# Mutating a nanobody against a DUF6504 protein

The target was a DUF6504 domain-containing protein from the Microgenomates group.

Target sequence: MYEEINERVTVVAVFKNGHALPYLFNWRGRKYRVEEVNLEHEERRGDELLFCYSISAGGNAYELSFNNRHLVWTLERVWQ

Starting nanobody, numbered sequentially along the chain: QVQLQESGGGLVQPGGSLRLSCAASGRIPSSYGMSWFRQAPGKEREFVAVASRSGGGTFYADSVQGRFTVSRDDAKNTVYLQMNSLKPEDTAVYYCAIGRFGRKEKYMEYWGQGTQVTVSA

Computed backbone of the complex, before any changes:
């Protein structure tokens, strides 16, 4: 059961070997620690490439996306 | 609706190899992972491996790391599990599953009916 969110979020990410890994994100004034990355994939939206991460934080699941062109992170979906 | 069909199960000797396939009917969103789970008699179903869409990653349970390889052919909507160096403890019904959040059973949205793998001494 997913809720679509589609909100800009602030993410602390680690870049290693040319690869971004999200570590913390701030959503609606709360900080969430990324406990586990469950899936990664790339998604093309028009001319843009998004780097997408399915992650666990605090017993819930979240999908984050990173737009490499605009250098922004979005919280796409939350499992509740 | 997506339907999943596993194939390739069977009886194999310890140390042998087996390749499982799972074909999905219908459209799979690009954000979905294709996963393998297994359930041995008397045990809970456990995660084995997941393949993200092309360009993403693969993830494995510790018990199969280095022995099993998951891959997928996105054009055919098919995920494969190459199982090498099989052990009797790998004996189980293997299930194909898909979902957005991978790795854990509670995140899977569609399941196959399973295929039996038996590794007999």
């Amino acid at each position: 059961m997913y809720e679509e969110i589609n909100e800009r979020v602030t993410v602390v990410a680690v870049f290693k070997n040319g690869h971004a890994l999200p570590y913390l994100f701030n959503w609606r004034g709360r900080k969430y620690r990324v406990e586990e990355v469950n899936l990664e994939h790339e998604e093309r939206r028009g001319d843009e490439l998004l780097f997408c991460y399915s992650i666990s934080a605090g017993g819930n699941a979240y999908e984050l996306s990173f737009n490499n062109r605009h250098l922004v992170w979005t919280l796409e979906r939350v499992w509740q | 609706q997506v339907q999943l069909q596993e194939s390739g199960g069977g009886l194999v000797q310890p140390g042998g190899s087996l390749r499982l396939s799972c074909a999905a009917s219908g459209r799979i969103p690009s954000s979905y992972g294709m996963s393998w789970f297994r359930q041995a008699p008397g045990k809970e179903r456990e995660f084995v491996a997941v393949a993200s869409r092309s360009g993403g990653g693969t993830f494995y349970a510790d018990s199969v790391q280095g022995r099993f390889t998951v891959s997928r052919d996105d054009a055919k909507n098919t995920v494969y599990l190459q199982m090498n160096s099989l052990k009797p403890e790998d004996t189980a019904v293997y299930y194909c599953a898909i979902g957005r959040f991978g790795r854990k059973e509670k995140y899977m949205e569609y399941w196959g009916q399973g295929t039996q793998v038996t590794v007999s001494a």

All structures and outcomes here reflect a model's prediction of the interface, and none was measured at the bench.

## CDR3 and its neighbouring loops

The first mutant had lysine in place of Phe101, a CDR3 residue that lay against the target's Tyr2, Ser54, Ala61, Tyr62, Glu63 and Trp79 and hydrogen-bonded to that serine through its backbone. Predicted affinity decreased relative to the starting design, and no reliable pose emerged. A flexible, charged chain was probably a poor substitute for a flat ring on this partly nonpolar patch.

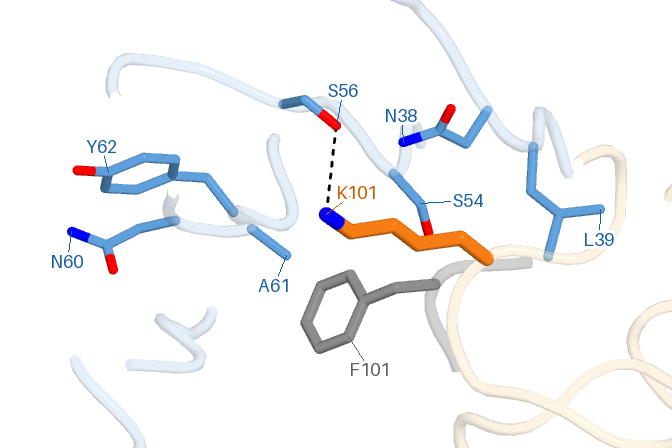
Lysine (orange) in place of Phe101 (gray), with target residues in blue, including Ser54, Ala61 and Tyr62. Dashes in these pictures mark polar contacts in a single prediction; some don't hold up in repeat predictions, and the text doesn't count them.

Next came lysine in place of Ser30 and histidine in place of Arg103. Ser30, in CDR1, had only grazed target His41. Arg103, in CDR3, had rested on target Glu36 and Asn38, forming a salt bridge with the glutamate and a hydrogen bond to the Val37 backbone. The mutant ranked lower and could not be placed with confidence. Histidine, short and mostly neutral, may have lost the salt bridge, though either mutation could have been responsible.

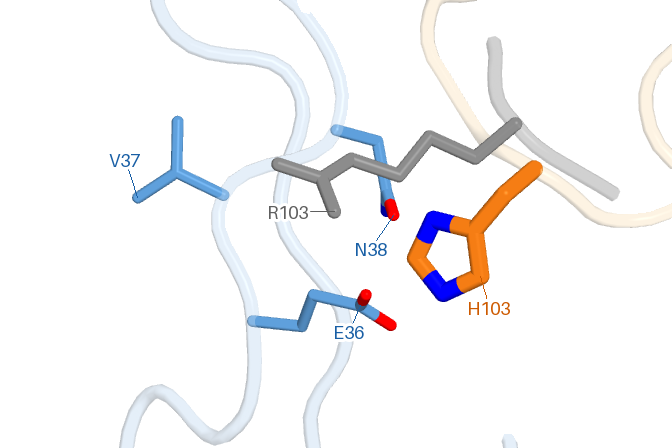
Histidine in place of Arg103, overlaid on the earlier pose beside target Glu36, Val37 and Asn38.

Tyrosine in place of Ser52 was paired with leucine in place of Phe101. The CDR2 serine had hydrogen-bonded to the backbone of target Glu40, while the phenylalanine covered the patch around target Ala61 and Trp79. Computed binding went down, leaving the pose uncertain. Crowding at position 52 and loss of the ring at 101 were both plausible causes.

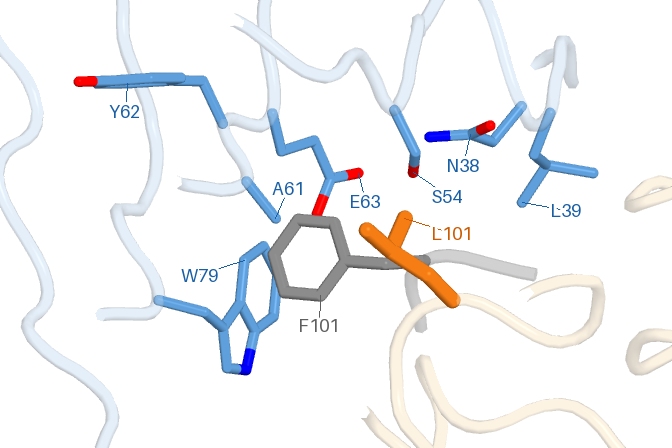
Leucine in place of Phe101, with target Ser54, Ala61, Tyr62 and Trp79.

Within CDR3, one mutant combined tyrosine in place of Arg100 with isoleucine in place of Tyr107. Arg100 had formed a salt bridge with target Glu63 while lying against the like-charged Arg77, and Tyr107 had touched target Ala61 and Trp79. The pair underperformed in silico and gave no dependable structure. Losing the charge opposite Glu63 may have cost more than relief from Arg77 returned.

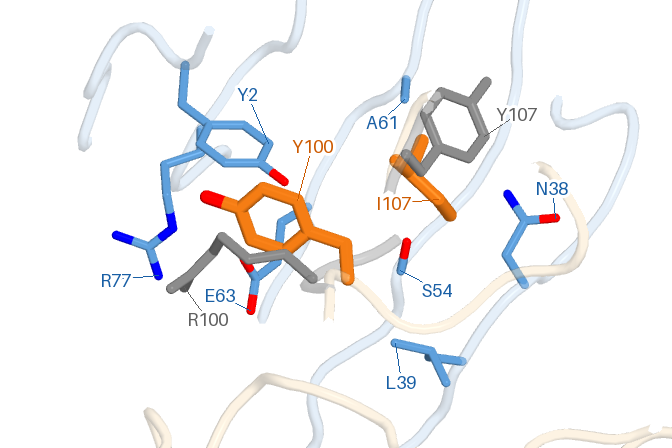
Tyrosine in place of Arg100 and isoleucine in place of Tyr107, overlaid on the earlier pose near target Ala61, Glu63 and Arg77.

## Around the target strand from Glu36 to Glu40

Valine in place of Phe59 shortened a CDR2 side chain that had leaned on target Asn38 and Leu39. The modelled interface deteriorated. No trustworthy contacts could be read, but valine, although hydrophobic, probably lacked the reach to cover this strand.

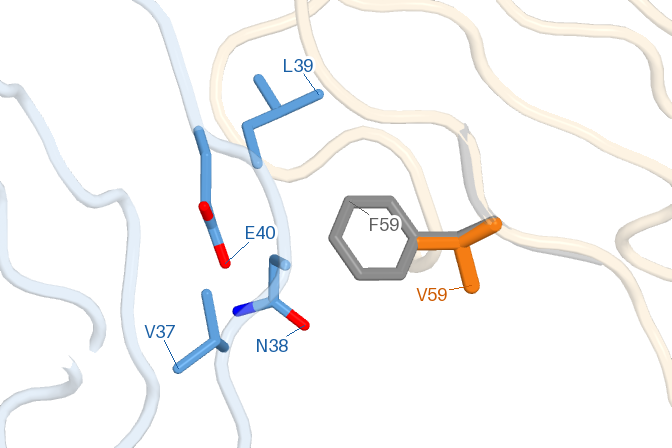
Valine in place of Phe59, overlaid on the earlier pose along target Val37 to Glu40.

Valine in place of Gly33 and glutamine in place of Val50 altered two neighbours of target Leu39. The CDR1 glycine had just brushed it, and the CDR2 valine had sat against it. Predicted affinity fell, and the binding orientation was unresolved. Added bulk at 33 or a polar amide at 50 could each have disturbed the fit around the leucine.

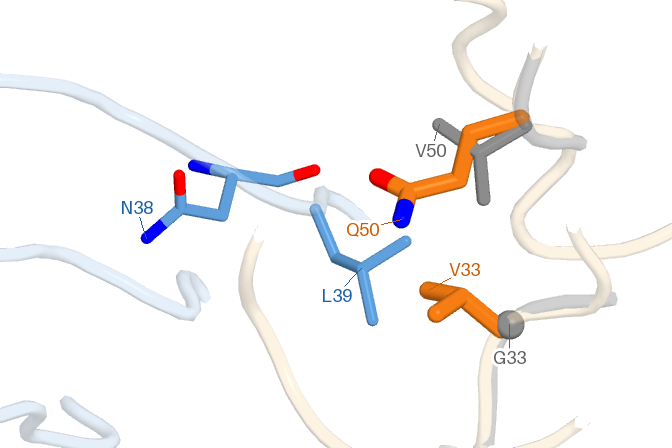
Glutamine in place of Val50 and valine in place of Gly33, overlaid on the earlier pose by target Asn38 and Leu39.

Phenylalanine in place of Arg103 changed only the residue that had engaged target Glu36, Val37 and Asn38. This mutant ranked below the running best, without a convincing pose. A phenyl ring can supply neither a salt bridge nor a hydrogen bond to backbone, which suggested that the site needed those polar interactions more than bulk.

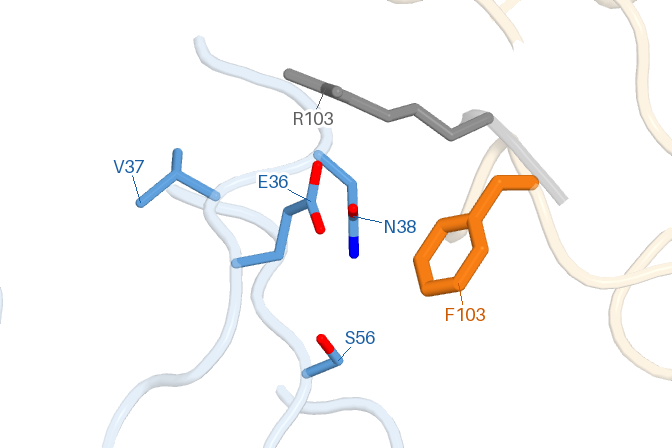
Phenylalanine in place of Arg103, with target Glu36, Val37, Asn38 and Ser56.

Glutamate in place of Ser52 exchanged the small residue bonded to the target's Glu40 backbone for a longer, acidic one. Computed binding dropped, and the model did not settle on a complex. The new charge may have been repelled by Glu40. Taken with the earlier tyrosine mutant, the result also hinted at limited room here.

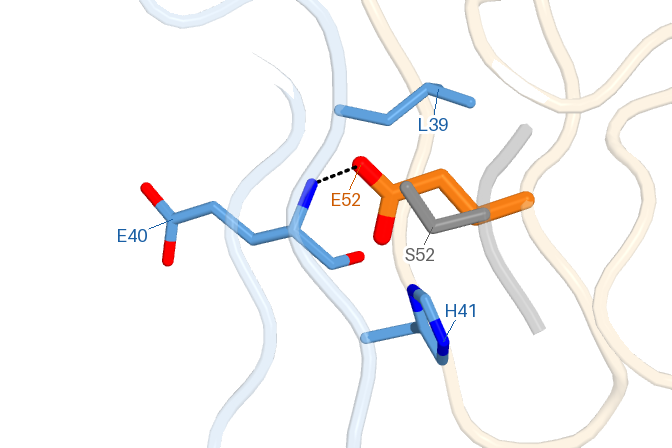
Glutamate in place of Ser52, with target Leu39, Glu40 and His41.

Tyrosine in place of Arg100 returned, now with leucine in place of Gly102. The arginine had paired with target Glu63, and the CDR3 glycine had skimmed target Asn38 and Leu39. The modelled interface worsened, with no secure placement. Both mutants lacking Arg100 had now lost ground, but neither isolated it, and leucine might also have strained a loop that relied on glycine's flexibility.

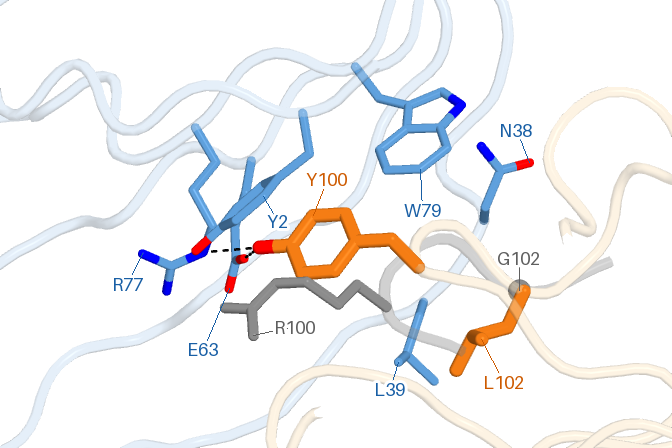
Tyrosine in place of Arg100 and leucine in place of Gly102, with target Asn38, Leu39, Glu63 and Arg77.

## Contacts near target Trp79, His41 and Glu40

Leucine in place of Tyr107 removed the ring that had lain on target Ala61 and Trp79. The ranking stayed about level, and the starting design remained the running best. Another nonpolar side chain may have been adequate here, although the pose was too uncertain to show whether leucine kept those contacts.

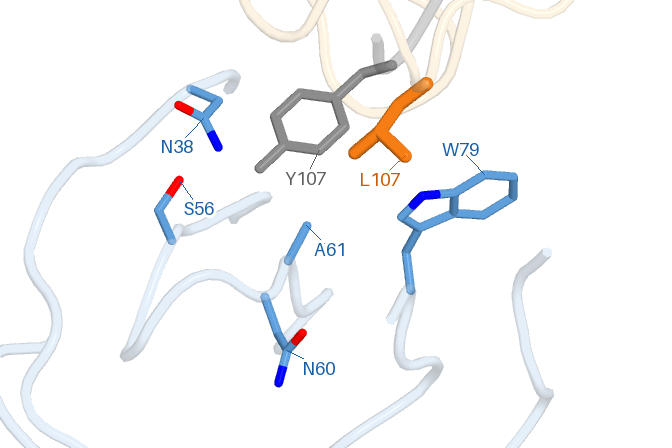
Leucine in place of Tyr107, with target Asn60, Ala61 and Trp79.

In CDR1, asparagine in place of Ser31 enlarged a residue that had rested against target His41. Predicted affinity was essentially unchanged, and the mutation was not kept. Asn31 made only glancing contact with target Leu39, His41, Glu63 and Arg77, while binder Arg100 stopped packing against Arg77. The neutral amide apparently found no firm partner.

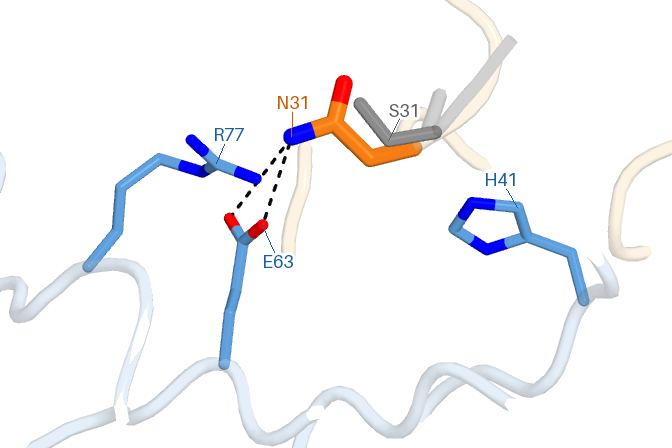
Asparagine in place of Ser31, with target His41, Glu63 and Arg77.

Arginine in place of Gly57 added a long, basic side chain where CDR2 had scarcely reached target Glu40. The mutant outperformed the starting design in silico and became the running best. Arg57 lay against target His19 and Glu40 and formed a salt bridge with the latter. The gain likely came from giving that acidic side chain an oppositely charged partner.

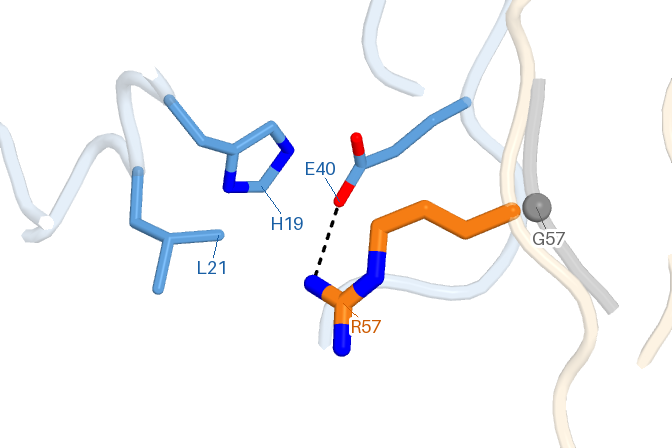
Arginine in place of Gly57, with target His19, Leu21 and Glu40.

With Arg57 carried forward, the next mutant took proline in place of Gly33 and leucine in place of Phe101. Gly33 had lightly touched target Leu39, and Phe101 had contacted target Ala61, Tyr62, Glu63 and Trp79. Computed binding went down sharply, and no credible pose remained. Proline may have distorted CDR1, and leucine again lacked a flat face, but their effects could not be separated.

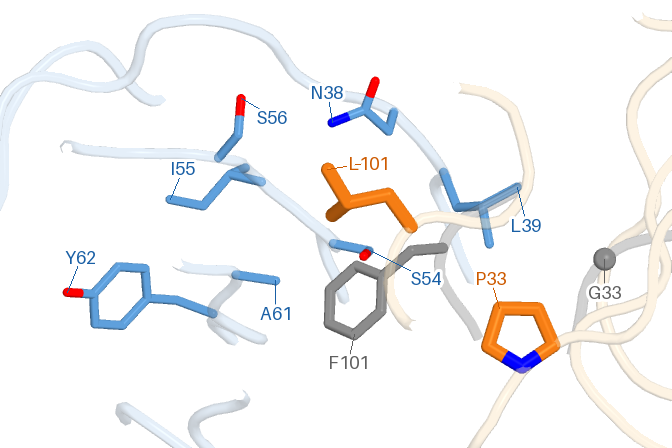
Leucine in place of Phe101 and proline in place of Gly33, with target Leu39, Ser54, Ala61 and Tyr62.

## The acidic surface at target Glu36, Glu43 and Glu63

Leucine in place of Ser30 put a hydrophobic group where CDR1 had made marginal contact with target His41. The mutant ranked about the same as the running best and was set aside. Leu30 rested on target Glu43, and a backbone hydrogen bond to target Ser54 passed from binder Arg100 to Phe101. A nonpolar contact with a charged residue presumably offered little.

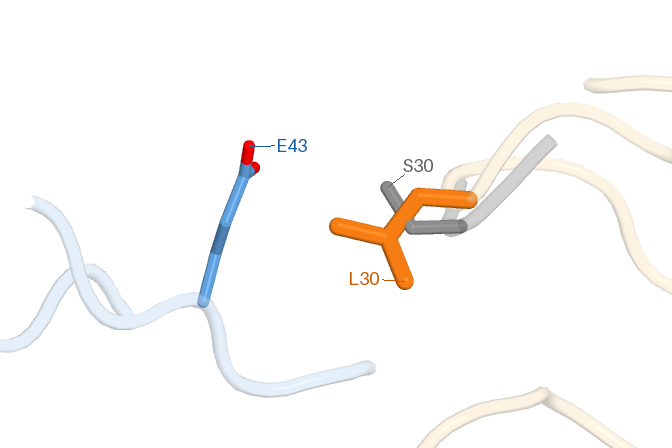
Leucine in place of Ser30, with target Glu43.

Tryptophan in place of Arg53 came together with lysine in place of Arg103. Arg53, in CDR2, had no consistent target partner, whereas Arg103 held target Glu36, Asn38 and the Val37 backbone. Predicted affinity increased greatly, and both mutations entered the running best.

Lys103 preserved the salt bridge, hydrogen bond and packing, and Trp53 made no lasting contact, so the mutated residues' own contacts did not explain the gain. Nearby, binder Ser52 now met target His41, and binder Ser54 hydrogen-bonded to the target's Glu42 backbone, while Phe101 lost contact with target Tyr62 and Glu63. CDR2 may have settled more closely along the strand, though neither mutation could be credited alone.

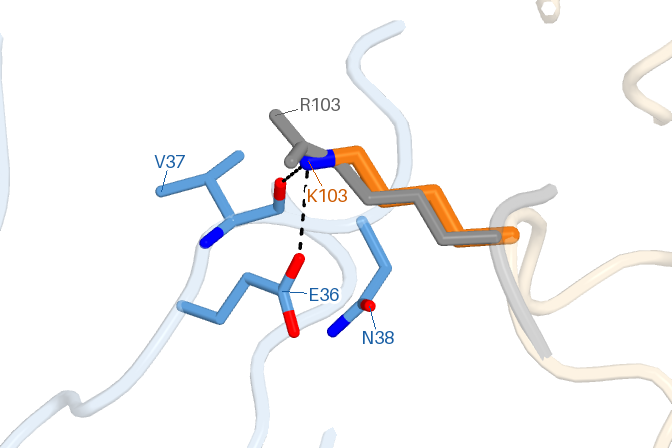
Lysine in place of Arg103, with target Glu36, Val37 and Asn38.

That design then received arginine in place of Ser31 and histidine in place of Phe101. Ser31 had touched target His41, and Phe101 by then sat against target Asn38, Ser54, Ile55, Ala61 and Trp79. The modelled interface improved, making this the running best.

Arg31 kept the His41 contact and formed salt bridges with target Glu43, Glu63 and Glu76, despite the target's nearby Arg45 and Arg77. His101 stayed on target Ala61 and Trp79 and hydrogen-bonded to target Ser54. In CDR2, Val50 and Trp53 gained contacts with target Leu39 and His41 respectively, and Arg57 bonded backbone to backbone with target Glu40. The recently gained contacts of binder Ser52 and Ser54 disappeared. Arginine's reach into the acidic cluster and histidine's polar ring could both have helped, but neither was tested alone.

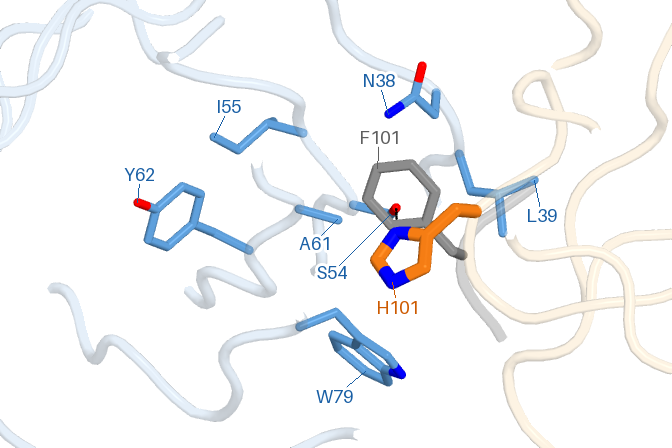
Histidine in place of Phe101, with target Ser54, Ile55, Ala61 and Trp79.

Arginine in place of Trp53 restored the original residue where the indole now lay across target His41 and Glu43. The mutant ranked lower, so tryptophan stayed. Arg53 touched only His41, forming no salt bridge with Glu43. Binder Arg57 lost its backbone bond to target Glu40, Phe59 lost contact with that glutamate, and His101 lost its bond to target Ser54. The broad ring probably helped to seat the surrounding loops.

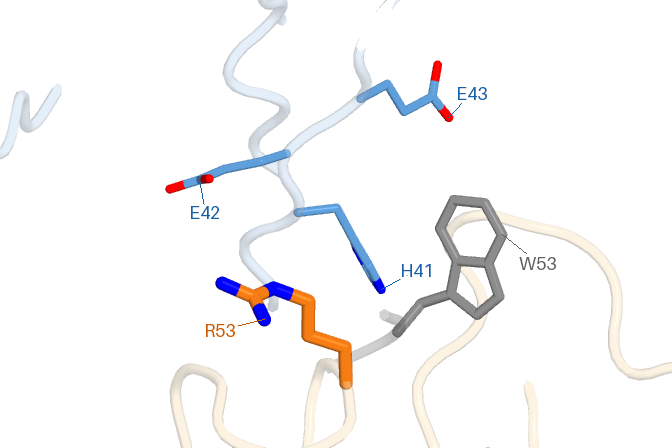
Arginine in place of Trp53, with target His41, Glu42 and Glu43.

## The interface as a whole

The best design overall carried Arg31, Trp53, Arg57, His101 and Lys103. It ranked far higher than the starting nanobody, and its interface was predicted with confidence.

Its sequence: QVQLQESGGGLVQPGGSLRLSCAASGRIPSRYGMSWFRQAPGKEREFVAVASWSGGRTFYADSVQGRFTVSRDDAKNTVYLQMNSLKPEDTAVYYCAIGRHGKKEKYMEYWGQGTQVTVSA

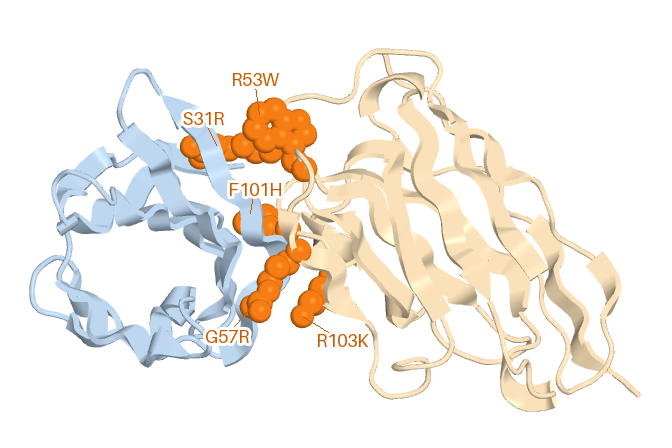
The whole final complex, with the target pale blue, the binder pale orange and side chains that differ from the start as orange spheres.

The predictions favored long, positive side chains facing the target's glutamates: binder Arg31 at Glu43, Glu63 and Glu76, Arg57 at Glu40, Arg100 at Glu63, and lysine or arginine at 103, joined by Lys104, at Glu36. Placement mattered, since tryptophan outranked arginine at binder position 53, even beside target Glu43.

They also favored a flat ring at binder position 101 over target Ala61 and Trp79, where Tyr107 appeared more replaceable. Along the target strand, the preferred arrangement had nonpolar Val50 and aromatic Phe59 of the binder covering Leu39, with the small Ser52 bonding to the Glu40 backbone.

The clearest things to avoid in the binder, on these predictions, were lysine at 101, valine at 59, glutamate at 52 and phenylalanine at 103. Replacing Gly33, Val50, Arg100 or Gly102, or putting leucine at 101, also looked unfavorable, although that evidence came only from paired mutations.